# Shaping a minibinder against a DUF86 protein

The starting design is a helical minibinder of 72 residues, and modeling gives it no settled position on its target, a DUF86 domain-containing protein from Campylobacterales.

Target sequence: MSNSLLCDKLQDILEAIEIVQNRTVSILTPDKFTDSDDGLVLFDSILMRLQTIGETLKSIEKSDSVFFAKFADSDIEGAIKLRDIISHHYADINPAIVFDICKNHLDQLKSKIQTMLNEACR

Starting binder: MTEREREELEEILAYFRELRENGELDGNEFMDYLLEKYDFSLTMIIFLLRIYQYMLDNNYDEAEEEMEEELQ

The two are predicted to dock like this:
């Protein structure tokens, strides 16, 4: 895979993370995901973005395995496994878990993606 | 897994067994309790989500075994 394709994929991941963060900045409790039709739509959109992040990371692992191995860690592996869970259990995912991921774990993932971008997109 | 995470998982497994023995184990209540009590890493959250999924499928023996194996 050329660096331009890898760079594009990493940029797509960063944009997806930023969309989730922006859409959840004002969400203060997990109940907001289930209290209204707007909350349910938001929840679905967040799940879709998290799934896409994992799919894109898995794609990079397959196409750019040497690059991927330099940065692979538990945060990256967790994001890929989260995609598998969403694909199989979409209707049953606990909103409190998604809320915790959005509020407490995306900054670390984002920082990792930015580091990968700096190497791949020069 | 860190030493702190290992200690946490030991506590979690003990509580899982207690609730299961007493007939009080509910997957949603269990996960809500854990998320309130602990400050988990992403890796631990994803592991625990897998445990939750075993419970939704009524595979409680497998959920327990996965936690035991992770502590090995």
């Amino acid at each position: 895979m050329s660096n331009s394709l890898l760079c594009d994929k990493l940029q797509d991941i960063l944009e997806a993370i930023e969309i989730v963060q922006n859409r959840t900045v004002s969400i203060l409790t997990p109940d907001k995901f289930t209290d209204s039709d707007d909350g349910l739509v938001l929840f679905d959109s967040i799940l879709m973005r998290l799934q896409t992040i994992g799919e894109t990371l898995k794609s990079i692992e397959k196409s750019d395995s040497v690059f991927f191995a330099k940065f692979a860690d538990s945060d990256i592996e967790g994001a890929i496994k989260l995609r598998d869970i969403i694909s199989h259990h979409y209707a049953d995912i606990n909103p409190a878990i998604v809320f915790d991921i959005c509020k407490n774990h995306l900054d670390q993932l984002k920082s990792k993606i930015q580091t990968m971008l700096n190497e791949a997109c020069r | 897994m860190t030493e702190r995470e290992r200690e946490e998982l030991e506590e979690i497994l003990a509580y899982f067994r207690e609730l299961r023995e007493n007939g009080e184990l509910d997957g949603n209540e269990f996960m809500d309790y854990l998320l309130e009590k602990y400050d988990f890493s992403l890796t631990m959250i994803i592991f625990l989500l897998r445990i939750y999924q075993y419970m939704l499928d009524n595979n409680y023996d497998e959920a327990e075994e996965e936690m035991e194996e992770e502590l090995q």

Every structure and effect described here comes from computation, with nothing measured. Each round alters the current lead, the best design to that point, which stays in place unless a replacement is stated.

## Serine 41 to lysine, isoleucine 45 to glutamine, tyrosine 52 to phenylalanine

Relative to the start, these swaps make a poorer predicted binder. Position 41 lies in a binder loop and the others in helix 3. Neither design docks convincingly, so contacts cannot explain the drop.

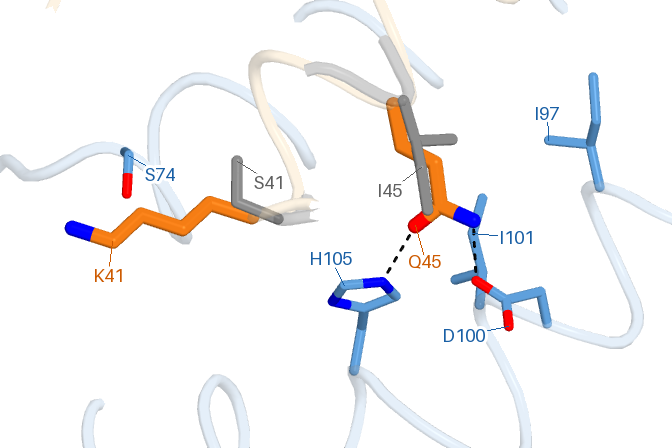
Isoleucine 45 to glutamine and serine 41 to lysine near target Ile97, Ile101 and His105, with old side chains gray, new ones orange and target residues blue. In every panel, a dashed line is a polar contact in that particular model; only those that persist from model to model count as bonds in the text.

## Isoleucine 46 to alanine

This helix 3 swap appears to enhance modeled binding and becomes the current lead. A defined pose emerges, with Ala46 against target Lys81. The smaller side chain probably lets the helices approach closely.

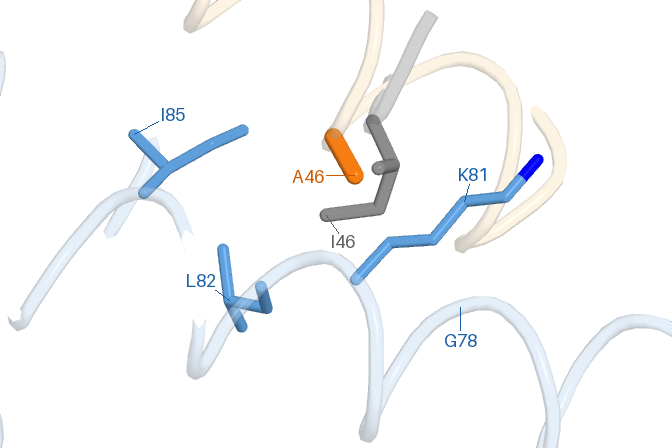
Isoleucine 46 to alanine beside target Gly78, Lys81 and Leu82.

## Threonine 43 to aspartate

With aspartate here in helix 3, predicted binding is preserved. Thr43 hydrogen-bonds to the backbone of target Ser74 and touches Lys81. Aspartate gives up that bond but forms a salt bridge with Lys81, apparently an even trade.

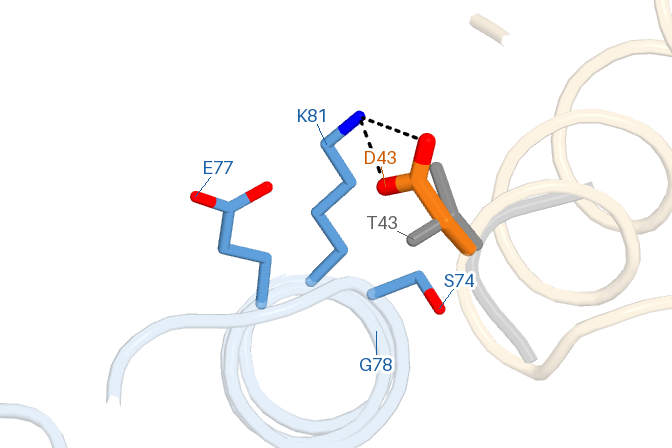
Threonine 43 to aspartate beside target Ser74 and Lys81.

## Threonine 43 to glutamate

Against the current lead, glutamate makes a far poorer predicted binder. Threonine's contacts with target Ser74 and Lys81 give way to an uncertain pose. Since aspartate is tolerated, length is a likelier problem than charge.

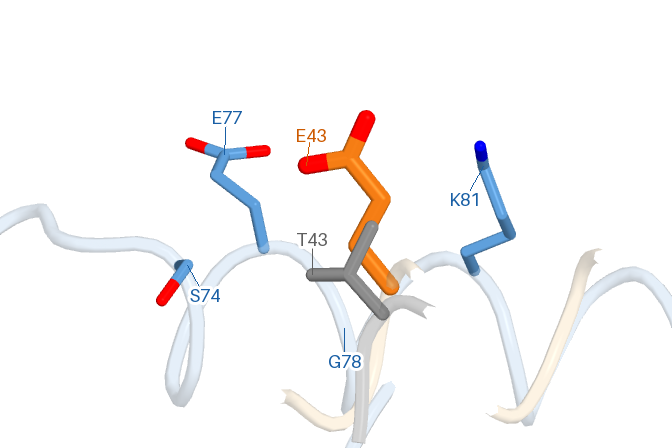
Threonine 43 to glutamate beside target Ser74, Glu77 and Lys81.

## Alanine 46 to glycine

Glycine appears to impair modeled binding. The methyl group touching target Lys81 is gone, and docking becomes unreliable. Glycine may both leave a gap and loosen the helix.

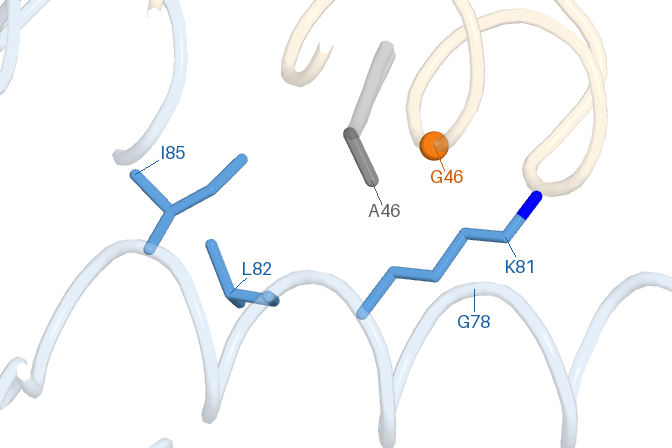
Alanine 46 to glycine beside target Lys81 and Leu82.

## Isoleucine 45 to valine

With valine, predicted binding is greatly diminished. Binder Ile45 rests against target Ile101 and His105, whereas the variant finds no clear placement. Valine may be too short to fill this spot.

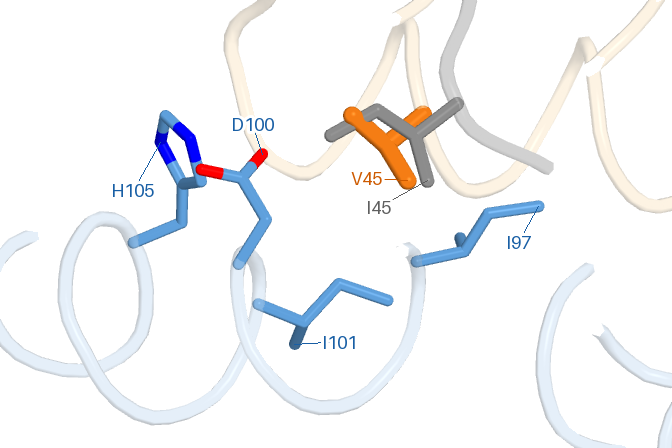
Isoleucine 45 to valine beside target Ile101 and His105.

## Isoleucine 45 to leucine

Leucine makes a far better predicted binder and becomes the current lead. It keeps target Ile101 and His105 and adds Ile97. Binder Leu49 also gains target Asn94, while binder Leu42 loses His105. Branching farther from the backbone probably suits both the helix and this hydrophobic patch.

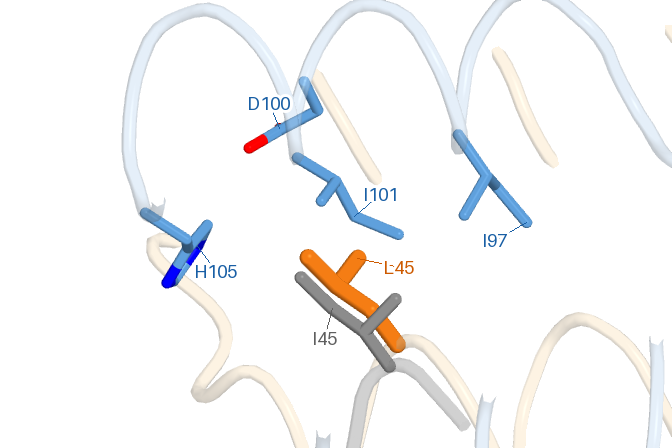
Isoleucine 45 to leucine beside target Ile97, Ile101 and His105.

## Leucine 42 to phenylalanine, arginine 50 to leucine, tyrosine 52 to histidine

Together, these helix 3 swaps appear to leave modeled binding about unchanged. Phe42 keeps leucine's contacts with target Gly78, Ala79 and Ile101 and adds Asp75, Leu82 and His105. Leu50 only grazes target Ile85, which arginine lies against, and His52 adds a hydrogen bond to target Asn94. Binder Met31 and Leu35 lose target Ile97 and Asp100 respectively, so gains and losses may cancel.

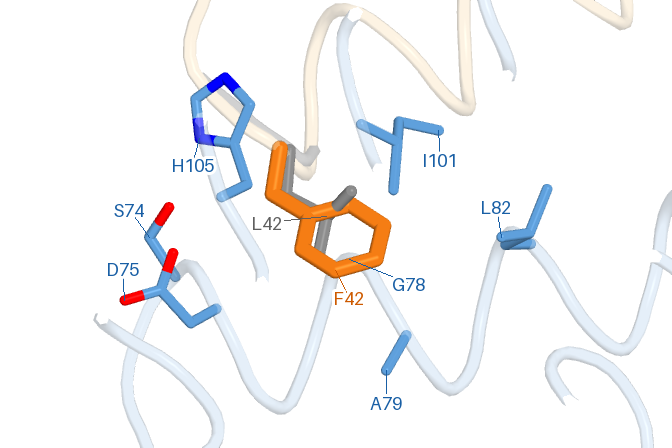
Leucine 42 to phenylalanine among target Gly78, Ala79, Leu82 and Ile101.

## Tyrosine 52 to histidine

With histidine alone, predicted binding is sharply diminished. It still touches target Asn94 and adds the hydrogen bond, but the same Met31 and Leu35 contacts disappear. This suggests that the previous round's other swaps jointly offset a costly histidine.

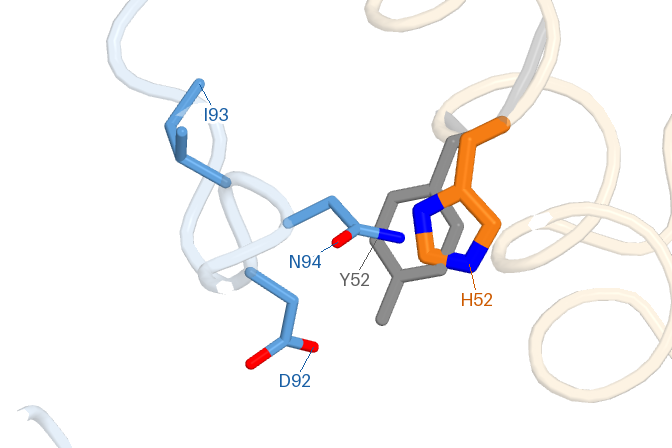
Tyrosine 52 to histidine beside target Asp92, Ile93 and Asn94.

## Leucine 49 to arginine

Arginine makes a much poorer predicted binder, with no dependable pose. In helix 3, Leu49 nestles among target Ile85, Ile93, Asn94 and Ile97, a largely hydrophobic site where burying a charge is probably costly.

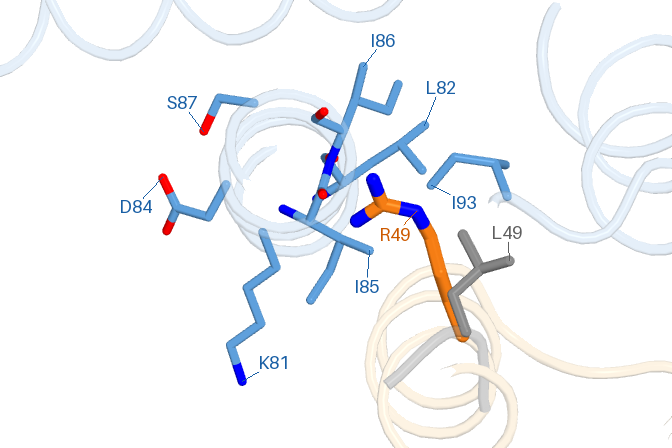
Leucine 49 to arginine, laid onto the earlier design's pose, near target Leu82, Ile85 and Ile93.

## Leucine 48 to methionine

This helix 3 swap appears to impair modeled binding severely. Both side chains merely brush target Ile97, though binder Met31 loses its own contact there. These small changes do not explain so large a drop.

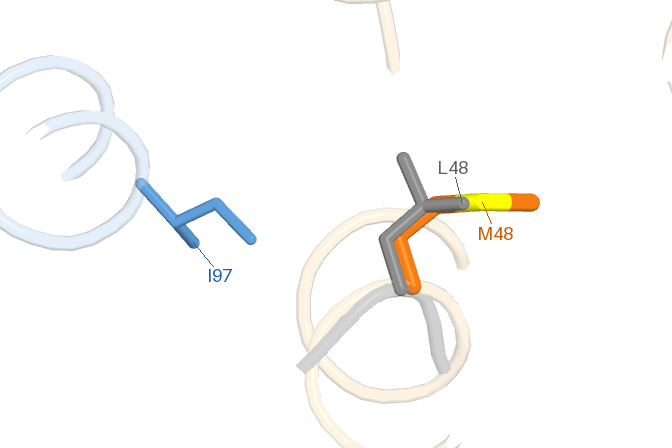
Leucine 48 to methionine near target Ile97.

## Tyrosine 52 to isoleucine

With isoleucine, predicted binding is greatly diminished. Like tyrosine it touches target Asn94, but binder Leu49 loses target Ile93. Taken with histidine, this suggests that the large ring helps seat the binder against this target loop.

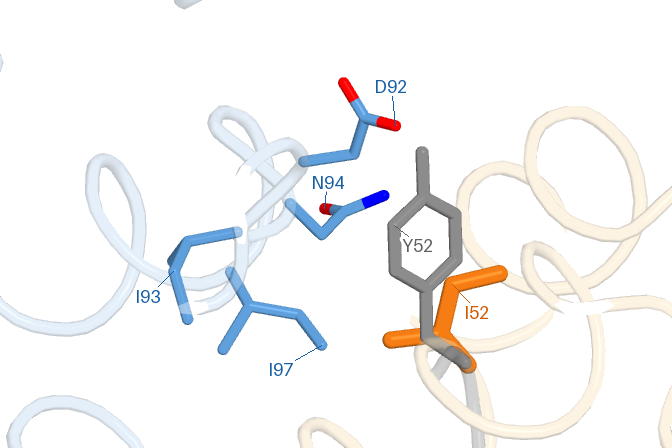
Tyrosine 52 to isoleucine beside target Ile93 and Asn94.

## Methionine 31 to alanine, leucine 35 to valine, leucine 45 to alanine

These swaps make a far poorer predicted binder. In helix 2, Ala31 retains target Ile97, and Val35 retains Ala96, Ile97 and Asp100. Ala45 keeps target Ile101 but loses Ile97 and His105, and binder Leu49 loses Ile85. Thinner hydrophobic packing is a plausible cause, though no swap is isolated.

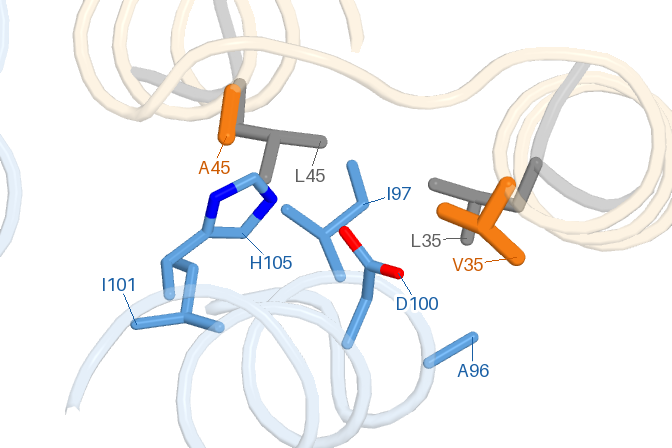
Leucine 35 to valine and leucine 45 to alanine near target Ala96, Ile97 and Ile101.

## Leucine 42 to phenylalanine, arginine 50 to leucine, glutamine 53 to alanine

This helix 3 combination appears to enhance modeled binding and becomes the current lead. Phe42 again spreads to target Asp75, Leu82 and His105, while Leu50 covers Ile85 and reaches His89. Ala53 still touches His89, without glutamine's hydrogen bond to it or contact with Asp92. Binder Thr43 gains a hydrogen bond to target Ser74, though binder Leu35 and Leu49 lose Asp100 and Ile85 respectively. Broader nonpolar contact may explain the gain, which belongs to the swaps as a group.

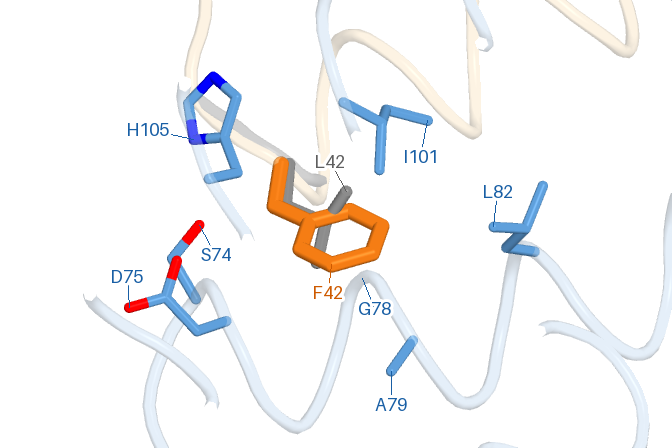
Leucine 42 to phenylalanine among target Asp75, Leu82, Ile101 and His105.

## Leucine 49 to tyrosine

With tyrosine, predicted binding is sharply diminished. The ring keeps target Ile93 and Ile97, loses Asn94 and reaches Leu82, Ile85 and Ile86, while binder Met31 loses Ile97. Despite the wider contact, its bulk or hydroxyl may fit this pocket poorly.

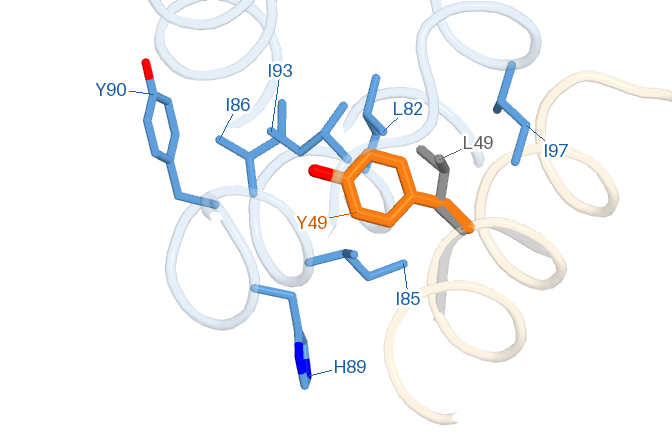
Leucine 49 to tyrosine among target Leu82, Ile85, Ile86 and Ile93.

## Phenylalanine 42 to arginine

Arginine makes a far poorer predicted binder. It leaves phenylalanine's pocket, forming a salt bridge with target Asp75 and touching Gln108. Hydrogen bonds from binder Phe40 to target His105 and binder Thr43 to target Ser74 vanish. New ones link binder Asn28 and Asp32 to the target loop at Asp92 and Asn94, but apparently cannot replace the buried ring.

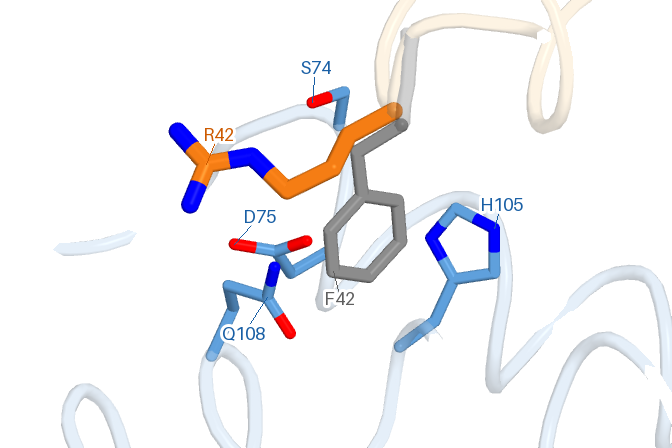
Phenylalanine 42 to arginine near target Asp75, His105 and Gln108, with the old binder laid onto the new pose.

## Leucine 45 to isoleucine, alanine 46 to valine, leucine 56 to alanine

These helix 3 swaps appear to impair modeled binding. Ile45 loses target His105, while Val46 keeps Lys81 and Leu82, and Ala56 keeps Asp92. Binder Thr43 loses its hydrogen bonds to target Ser74 and Gly78. Side chains branched near the backbone may hold the helix away, consistent with earlier rounds, but the effects cannot be separated.

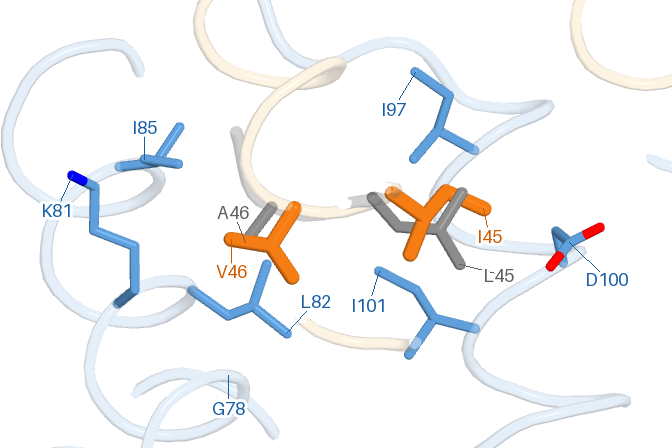
Leucine 45 to isoleucine and alanine 46 to valine near target Lys81, Leu82 and Ile101.

## Leucine 35 to methionine

With methionine in helix 2, predicted binding is diminished. It keeps target Ile97 but trades Ala96 for Asp100, and binder Met31 loses Ile97. The flexible chain may cover this patch less snugly.

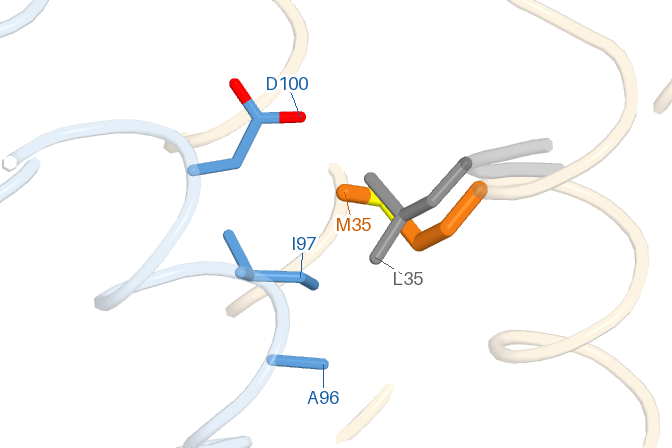
Leucine 35 to methionine beside target Ala96, Ile97 and Asp100.

## The resulting design and what the target favors

The best design carries Phe42, Leu45, Ala46, Leu50 and Ala53. It has a well-defined modeled interface and is predicted to bind far better than the start.

Final binder: MTEREREELEEILAYFRELRENGELDGNEFMDYLLEKYDFSFTMLAFLLLIYAYMLDNNYDEAEEEMEEELQ

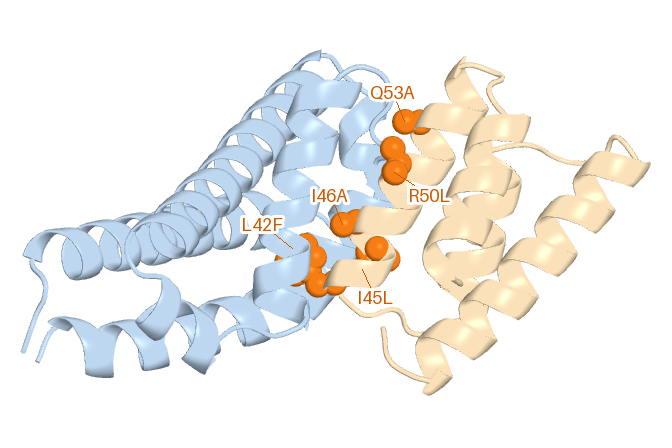
The final complex, with the target pale blue, the binder pale orange and side chains that differ from the start as orange spheres.

The predictions favor a closely fitted, mostly nonpolar face on binder helix 3. That means phenylalanine at 42 between target Leu82 and Ile101, leucine at 45 against Ile97 and Ile101, alanine at 46 against Lys81, and leucine at 49 by Ile93. Binder Leu50 and Ala53, favored only in combination with Phe42, cover target His89.

Around this core, the predictions favor a short polar residue at 43 near target Ser74, tyrosine at 52 against the Asp92 to Asn94 loop, and leucine at 35 and 48. They disfavor arginine at 42 or 49, tyrosine at 49, glutamate at 43, shorter or beta-branched residues at 45, and glycine or bulk at 46. On this target, an added hydrogen bond or salt bridge does not appear to repay lost hydrophobic fit.